# Side-chain swaps in a minibinder against a bacterial DUF86 domain-containing protein

A proline set within a helix marked the middle of the site on the target, a bacterial DUF86 domain-containing protein. Two helices of an 83-residue minibinder met over it, among aromatic and charged target side chains. All structures and effects on binding described here were computed, and should be read as plausible estimates rather than measurements.

Target sequence: MTQNDYIQNLANDLDLLEKSLSWLQRSYVICQRFGNREEYSADQFDAIEALTSRYARTSDILIQKIFRSIDKVELEDQGTMLDVVNRADKRGLFESIDEIRGIRDLRNKIAHEYSKEDLERLFEDVMRFTPRIHAIAGSVFAYCSRFGITRKEKA

Starting binder: QLSYTDIVIEALLEMIITLAENGGSRSQIYDAVEQLIRLLAKQSGDDSSSDSEAIEEIVDALLKAKNKDEVLEILDEILEKRQ

Predicted structure:
């Protein structure tokens, strides 16, 4: 593969990230209106489950797919997940390693089936971390502009 | 034609508006404001951490806002100061 092929793959990954962010944002706005409640309706639980699923998918695209795709464009060893995160840190894509660890820990909790009470706790955590996902995505988009990638690339 | 970064800035602004209008907690509003300010600083080439006292003042103003127009005025000031 050439560097231009890697850049095209990264452009496709950024389009995927944008779409995933759009679905996450839709769920965030819907679920924020629920507020804190003693009980949620079945429709509200469905919406919260969609929110947590979209958070997990967006975090995976961002941390697992995008960070590696940037490494490939810059012709660097992929190495372990720790190496990938360390390179992203040096690029300034997020504030701290602890931030990435927190995002991944929440993503891992979502991957397990939980009771209704666990879902309420996950809801609070996802609402707290979603702005951080957006900020990291913004840093990624800004960084990738150095490769000539823009949102509405023409064929 | 919004750029990728414009979409993210608009999403963070929408989050702050939603939190302020629907009784979001102080910590939720703080987190969203902090992330917006950091992103704006990064775009302008100023990658320093934001002063937590400045963020607390913005959060205080957002919590006191009586309507959406007052929220938008506060957010407009953030955007003007950091462009």
């Amino acid at each position: 593969m050439t560097q231009n092929d890697y850049i095209q793959n990264l452009a496709n990954d950024l389009d995927l990230l944008e779409k995933s962010l759009s679905w996450l944002q839709r769920s965030y706005v819907i679920c924020q209106r629920f507020g804190n409640r003693e009980e949620y309706s079945a429709d509200q639980f469905d919406a919260i489950e969609a929110l947590t699923s979209r958070y997990a998918r967006t975090s995976d695209i961002l941390i697992q797919k995008i960070f590696r795709s940037i490494d490939k464009v810059e012709l660097e060893d992929q190495g372990t997940m720790l190496d990938v995160v360390n390179r992203a840190d040096k690029r300034g894509l997020f504030e701290s390693i602890d931030e990435i660890r927190g995002i991944r820990d929440l993503r891992n909790k979502i991957a397990h089936e939980y009771s209704k009470e666990d879902l309420e706790r996950l809801f609070e955590d996802v609402m707290r971390f979603t702005p951080r996902i957006h900020a990291i995505a913004g840093s990624v988009f800004a960084y990738c502009s150095r490769f000539g990638i823009t949102r509405k690339e023409k064929a | 034609q919004l750029s990728y970064t414009d979409i993210v800035i608009e999403a963070l602004l929408e989050m702050i508006i939603t939190l302020a209008e629907n009784g979001g907690s102080r910590s939720q509003i703080y987190d969203a404001v902090e992330q917006l300010i950091r992103l704006l600083a990064k775009q302008s080439g100023d990658d320093s951490s934001s002063d937590s006292e400045a963020i607390e003042e913005i959060v205080d103003a957002l919590l006191k806002a009586k309507n959406k127009d007052e929220v938008l005025e506060i957010l407009d000031e953030i955007l003007e100061k950091r462009q």

Each candidate was built on the running best, initially the starting binder, and compared with it.

## Y4M + I7Y

The calculation strongly disfavored Y4M + I7Y. In the binder's first helix, Y4 had rested against target L14, E18, F141, T150 and R151, of which methionine retained only F141 and R151. Binder Y7 gave up isoleucine's packing on target E18 and R151 and merely grazed the surface, so either swap could have loosened this end.

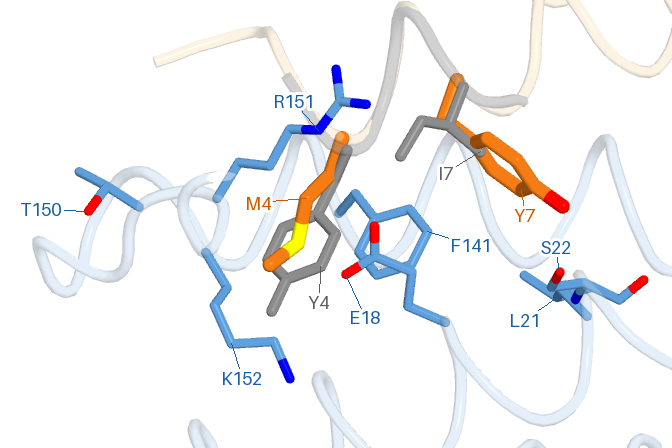
Y4M + I7Y near target E18, F141 and R151, with old side chains gray, new ones orange and target residues blue. These views use one predicted model apiece and draw its polar contacts as dashes; some don't hold up in repeat predictions, and the text doesn't count them.

## Y4K + L39G

Y4K + L39G was predicted to impair binding severely. No reliable pose emerged, but lysine presumably replaced the tyrosine ring poorly. Glycine removed the side chain that had covered target G138 and may have destabilized the binder's second helix.

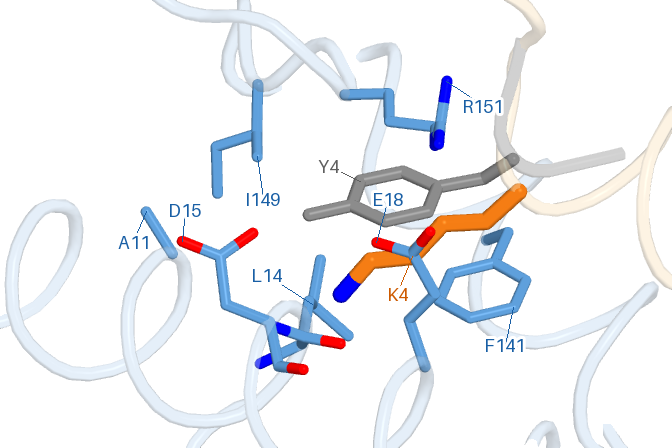
Y4K overlaid on the earlier pose, near target L14, E18 and F141.

## V8A + M15R

The pair V8A + M15R was predicted to be very harmful. Binder M15 had lain among target Q25, Y28, T130, P131 and H134, whereas arginine reached to E124 for a salt bridge and leaned on M127. Binder A8 lost valine's contacts with target G138 and F141, and the pose shifted. The new charge pair apparently could not repay the lost packing.

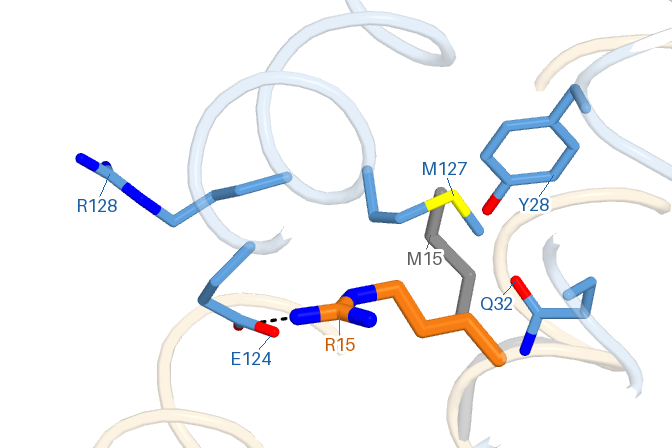
M15R near target E124 and M127, with the old binder overlaid on the new pose.

## Q1E + Y4L

Q1E + Y4L was disfavored by the calculation. Binder position 1 scarcely engaged the target in either form. Leucine missed target L14 and T150, and binder L2 lost its backbone hydrogen bond to target R151, making Y4L the likelier cause.

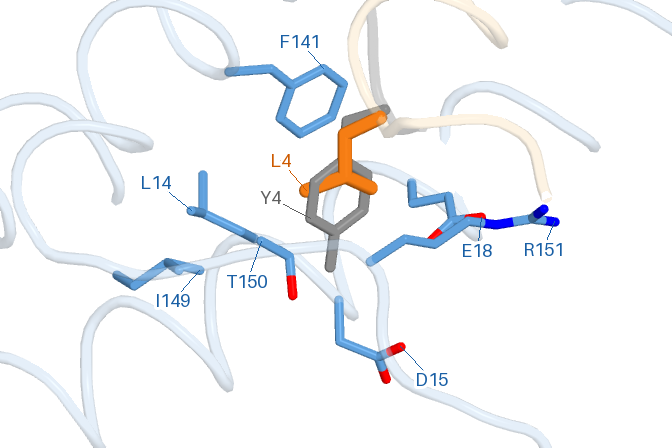
Y4L beside target L14, F141 and R151.

## S3N + R38M

A large loss of binding was predicted for S3N + R38M, which could not be placed with confidence. Binder S3 had only brushed target R151, while binder R38 had formed a salt bridge with target E95. Removing that positive charge may have left the repulsion between binder E34 and target E95 uncompensated.

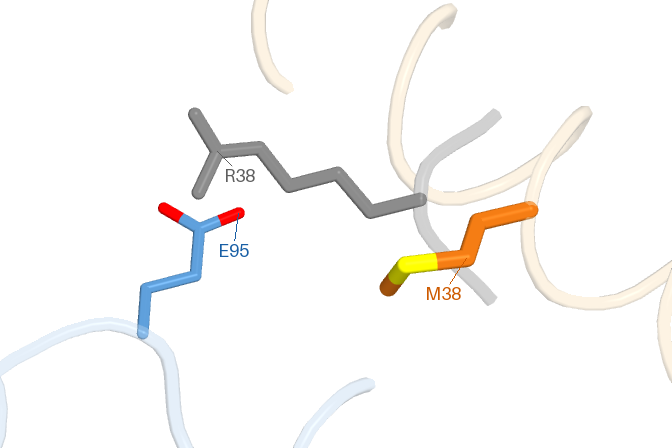
R38M beside target E95.

## N22Q + G24E

N22Q + G24E was heavily disfavored by the calculation. Binder N22 had rested on target R33, and the binder's loop residue G24 had skimmed target Q32. These modest contacts did not explain why the pose became uncertain, although the loop may have needed glycine's flexibility.

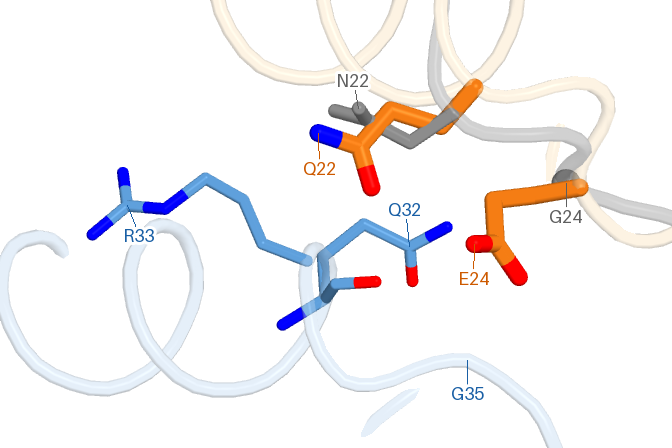
N22Q + G24E overlaid on the earlier pose, near target Q32 and R33.

## Y4M + E14M + L19Y

Together, Y4M + E14M + L19Y were predicted to be very harmful. Besides removing the ring at binder position 4, they replaced the glutamate that hydrogen-bonded to target Q25 and enlarged the residue facing target Q32. No dependable pose remained, and the effects could not be separated.

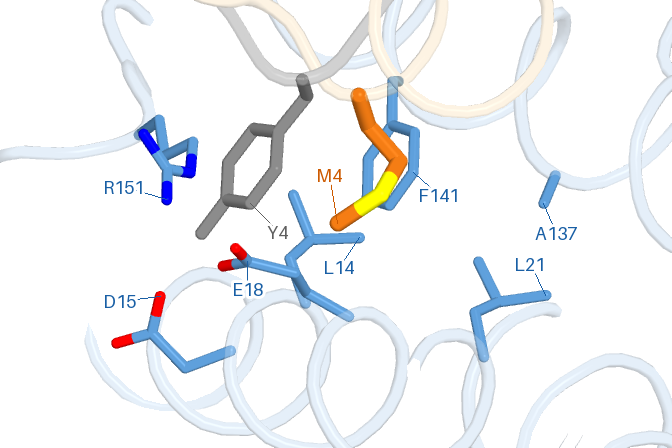
Y4M overlaid on the earlier pose, near target L14, E18 and F141.

## Q28F + K42R

Q28F + K42R was predicted to improve binding and became the running best. In the binder's second helix, Q28 had hardly reached target M127, but phenylalanine packed against E124, M127 and R128, whose long side chains offer a ring nonpolar surface. Binder R42 kept lysine's hydrogen bonds to target S139 and the G92 backbone, while its broader guanidinium group also bonded to the F94 backbone and paired with E95. Either swap, or both, could have supplied the gain.

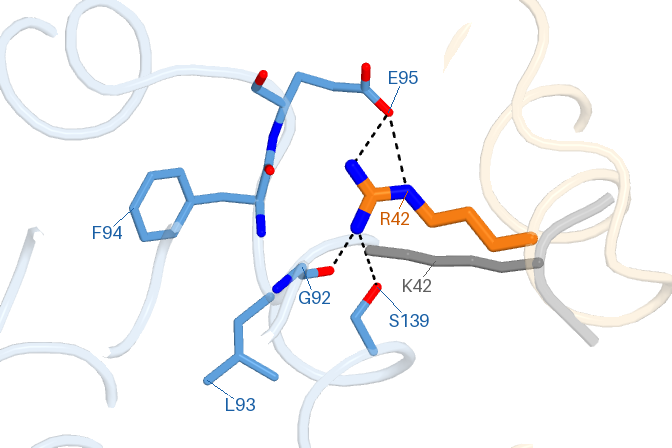
K42R among target G92, F94, E95 and S139.

## L19Q + D31Q

The calculation disfavored L19Q + D31Q. Binder Q19 preserved the packing on target Q32, but neutralizing binder D31 removed salt bridges to target R128 and R132. Losing the counter-charge to these arginines was the more plausible cost.

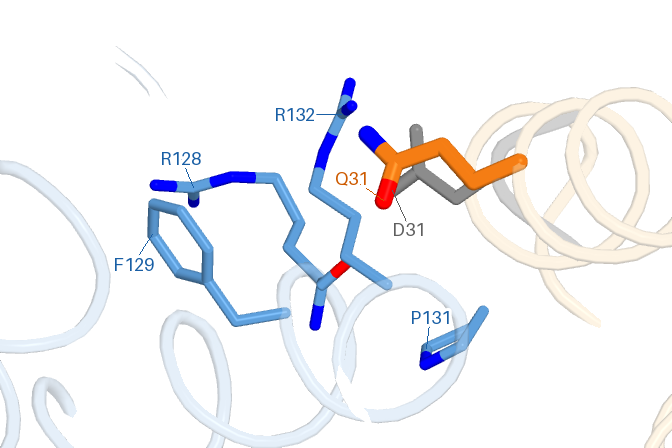
D31Q near target R128, P131 and R132.

## Y4F + T5I

Y4F + T5I was predicted to be harmless but no better, and was not kept. Binder F4 reproduced tyrosine's packing, suggesting that the ring mattered more than the hydroxyl. Binder I5 settled on target G138, which threonine had only grazed, without evident benefit.

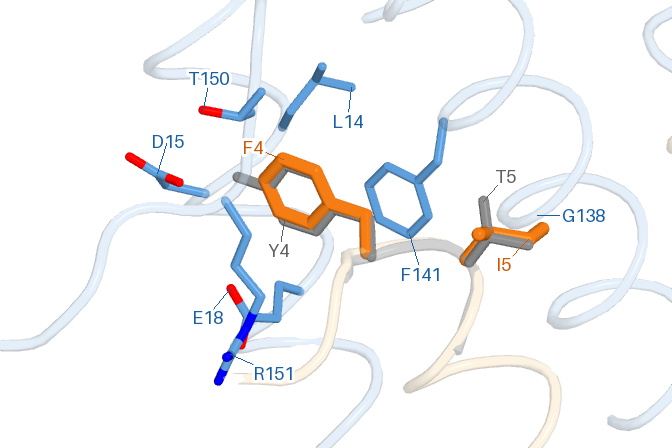
Y4F + T5I near target L14, G138 and F141.

## L19Q + F28Y + Q35S

Predicted binding was essentially unchanged by L19Q + F28Y + Q35S, so the running best stood. The new binder side chains formed hydrogen bonds to target Q32, E124 and the P131 backbone, respectively, while serine gave up packing on target R132 and A135. Such bonds may have done little more than replace bonds to water.

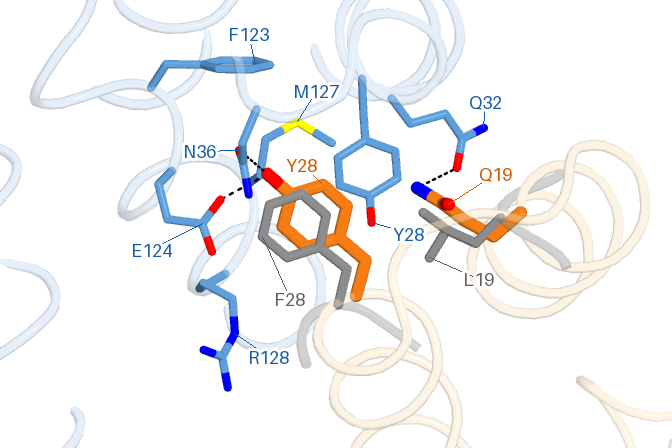
F28Y and L19Q near target Q32, E124 and M127.

## Y4H + D31E + Q35S

The calculation was indifferent to Y4H + D31E + Q35S, which was not carried forward. Binder H4 held only target F141 and R151, binder E31 retained the salt bridge to target R132, and serine again bonded to the target backbone. Keeping a ring and a negative charge may have sufficed despite the reduced packing.

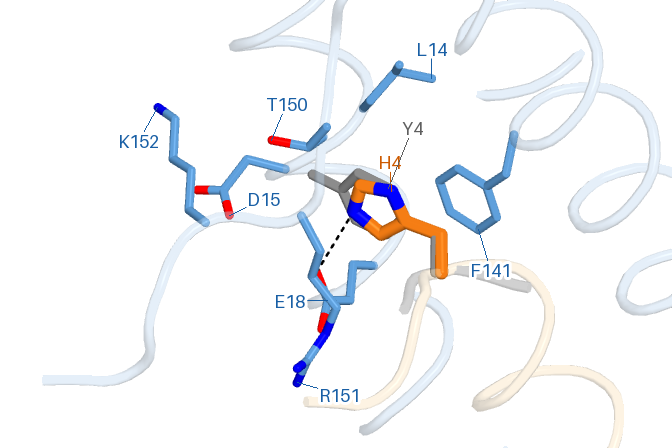
Y4H near target E18, F141 and R151.

## D31Y + Q35R

D31Y + Q35R was predicted to impair binding greatly and gave no trustworthy pose. The binder lost the acid paired with target R128 and R132, and gained a positive charge where its Q35 had touched target R132. Electrostatic mismatch and crowding were both plausible.

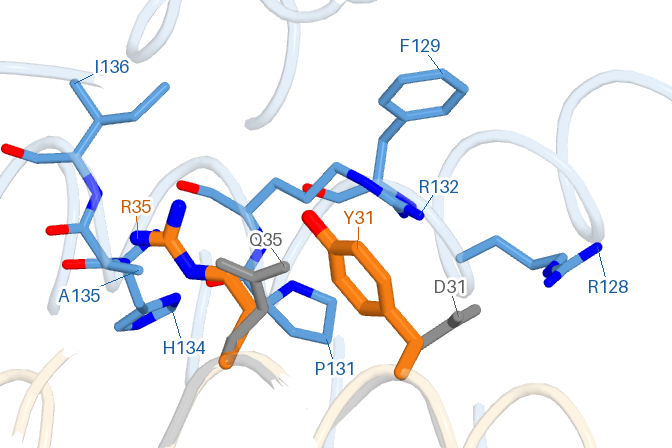
D31Y + Q35R overlaid on the earlier pose, near target R128, R132 and A135.

## M15S + L39H

The calculation strongly disfavored M15S + L39H, leaving the pose unresolved. Serine was probably too short to fill methionine's place between target Y28, P131 and H134. Histidine also put a polar ring where leucine had covered target G138.

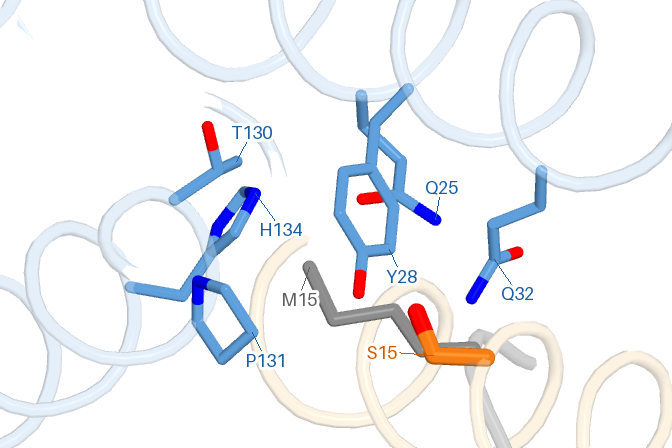
M15S among target Q25, Y28, P131 and H134.

## I7V + S27E

I7V + S27E was predicted to be neutral and was set aside. Binder V7 kept contact with target R151 but lost E18, while binder E27 turned a glancing contact with target R128 into a salt bridge. The effects may have cancelled, or both may have been small.

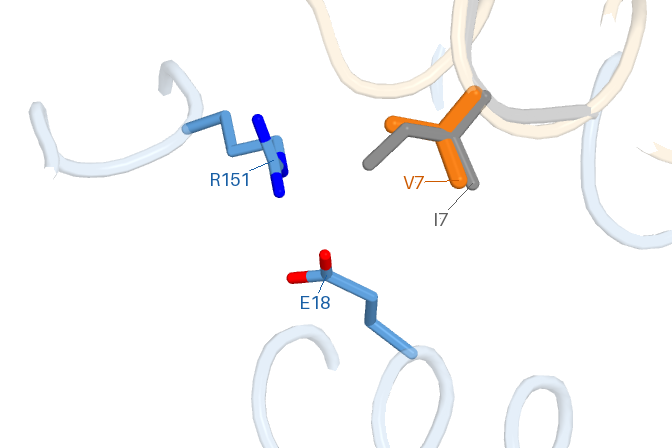
I7V beside target E18 and R151.

## Y4F + S27Y + D31Q

Severe harm to binding was predicted for Y4F + S27Y + D31Q, with no credible pose. Because Y4F had been tolerated earlier, the likelier causes were the loss of binder D31's salt bridges and the bulky tyrosine introduced beside target R128.

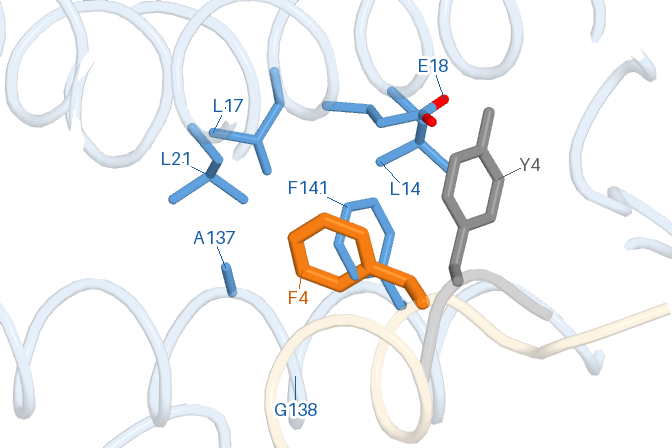
Y4F overlaid on the earlier pose, near target L14, E18 and F141.

## Q35S + R38F + S49K

The calculation favored Q35S + R38F + S49K, which became the running best. Binder R38 had by then only packed against target E95, whereas phenylalanine spread across F94, E95, R132 and A135. Binder S35 hydrogen-bonded to the target backbone at P131 and R132, and its small size may have made room for the ring. Binder K49 only brushed target E95, to which binder R42 lost its salt bridge. Broad aromatic packing could explain the contrast with R38M, although the backgrounds differed and no swap was tested alone.

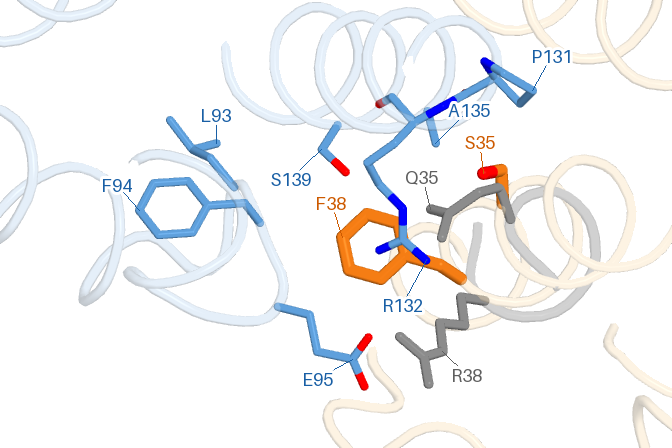
R38F and Q35S near target F94, E95, P131, R132 and A135.

## Q28F + Q35S + R38F + K42R + S49K

The best design overall carried these five swaps, and the calculation favored it strongly over the start.

Final binder: QLSYTDIVIEALLEMIITLAENGGSRSFIYDAVESLIFLLARQSGDDSKSDSEAIEEIVDALLKAKNKDEVLEILDEILEKRQ

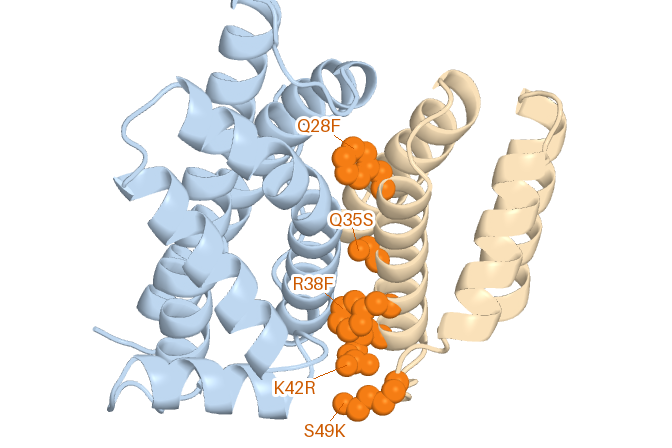
The final complex, with the target pale blue, the binder pale orange and side chains that differ from the start as orange spheres.

On the binder's first helix, the predictions favored an aromatic ring at position 4 against target F141 and R151, nonpolar V8 and L12 around target H134, and a long, uncharged M15 between target Y28 and P131. Binder E14 and the A11 backbone supplied hydrogen bonds to target Q25.

On the second helix, they favored aromatic rings at binder positions 28 and 38, facing target M127 and F94 respectively, and an acid at 31 beside target R128 and R132. The preferred combination also had a small hydrogen-bonding residue at 35, leucine at 39 over target G138, and arginine at 42 to engage the target's loop backbone.

The swaps to avoid, as inferred from combined changes, were those that removed the ring at binder position 4, the charge at 31, or the nonpolar side chains at 15 and 39. Additional hydrogen bonds and salt bridges did not reliably improve predicted binding, whereas both favored candidates added aromatic packing while preserving these positions.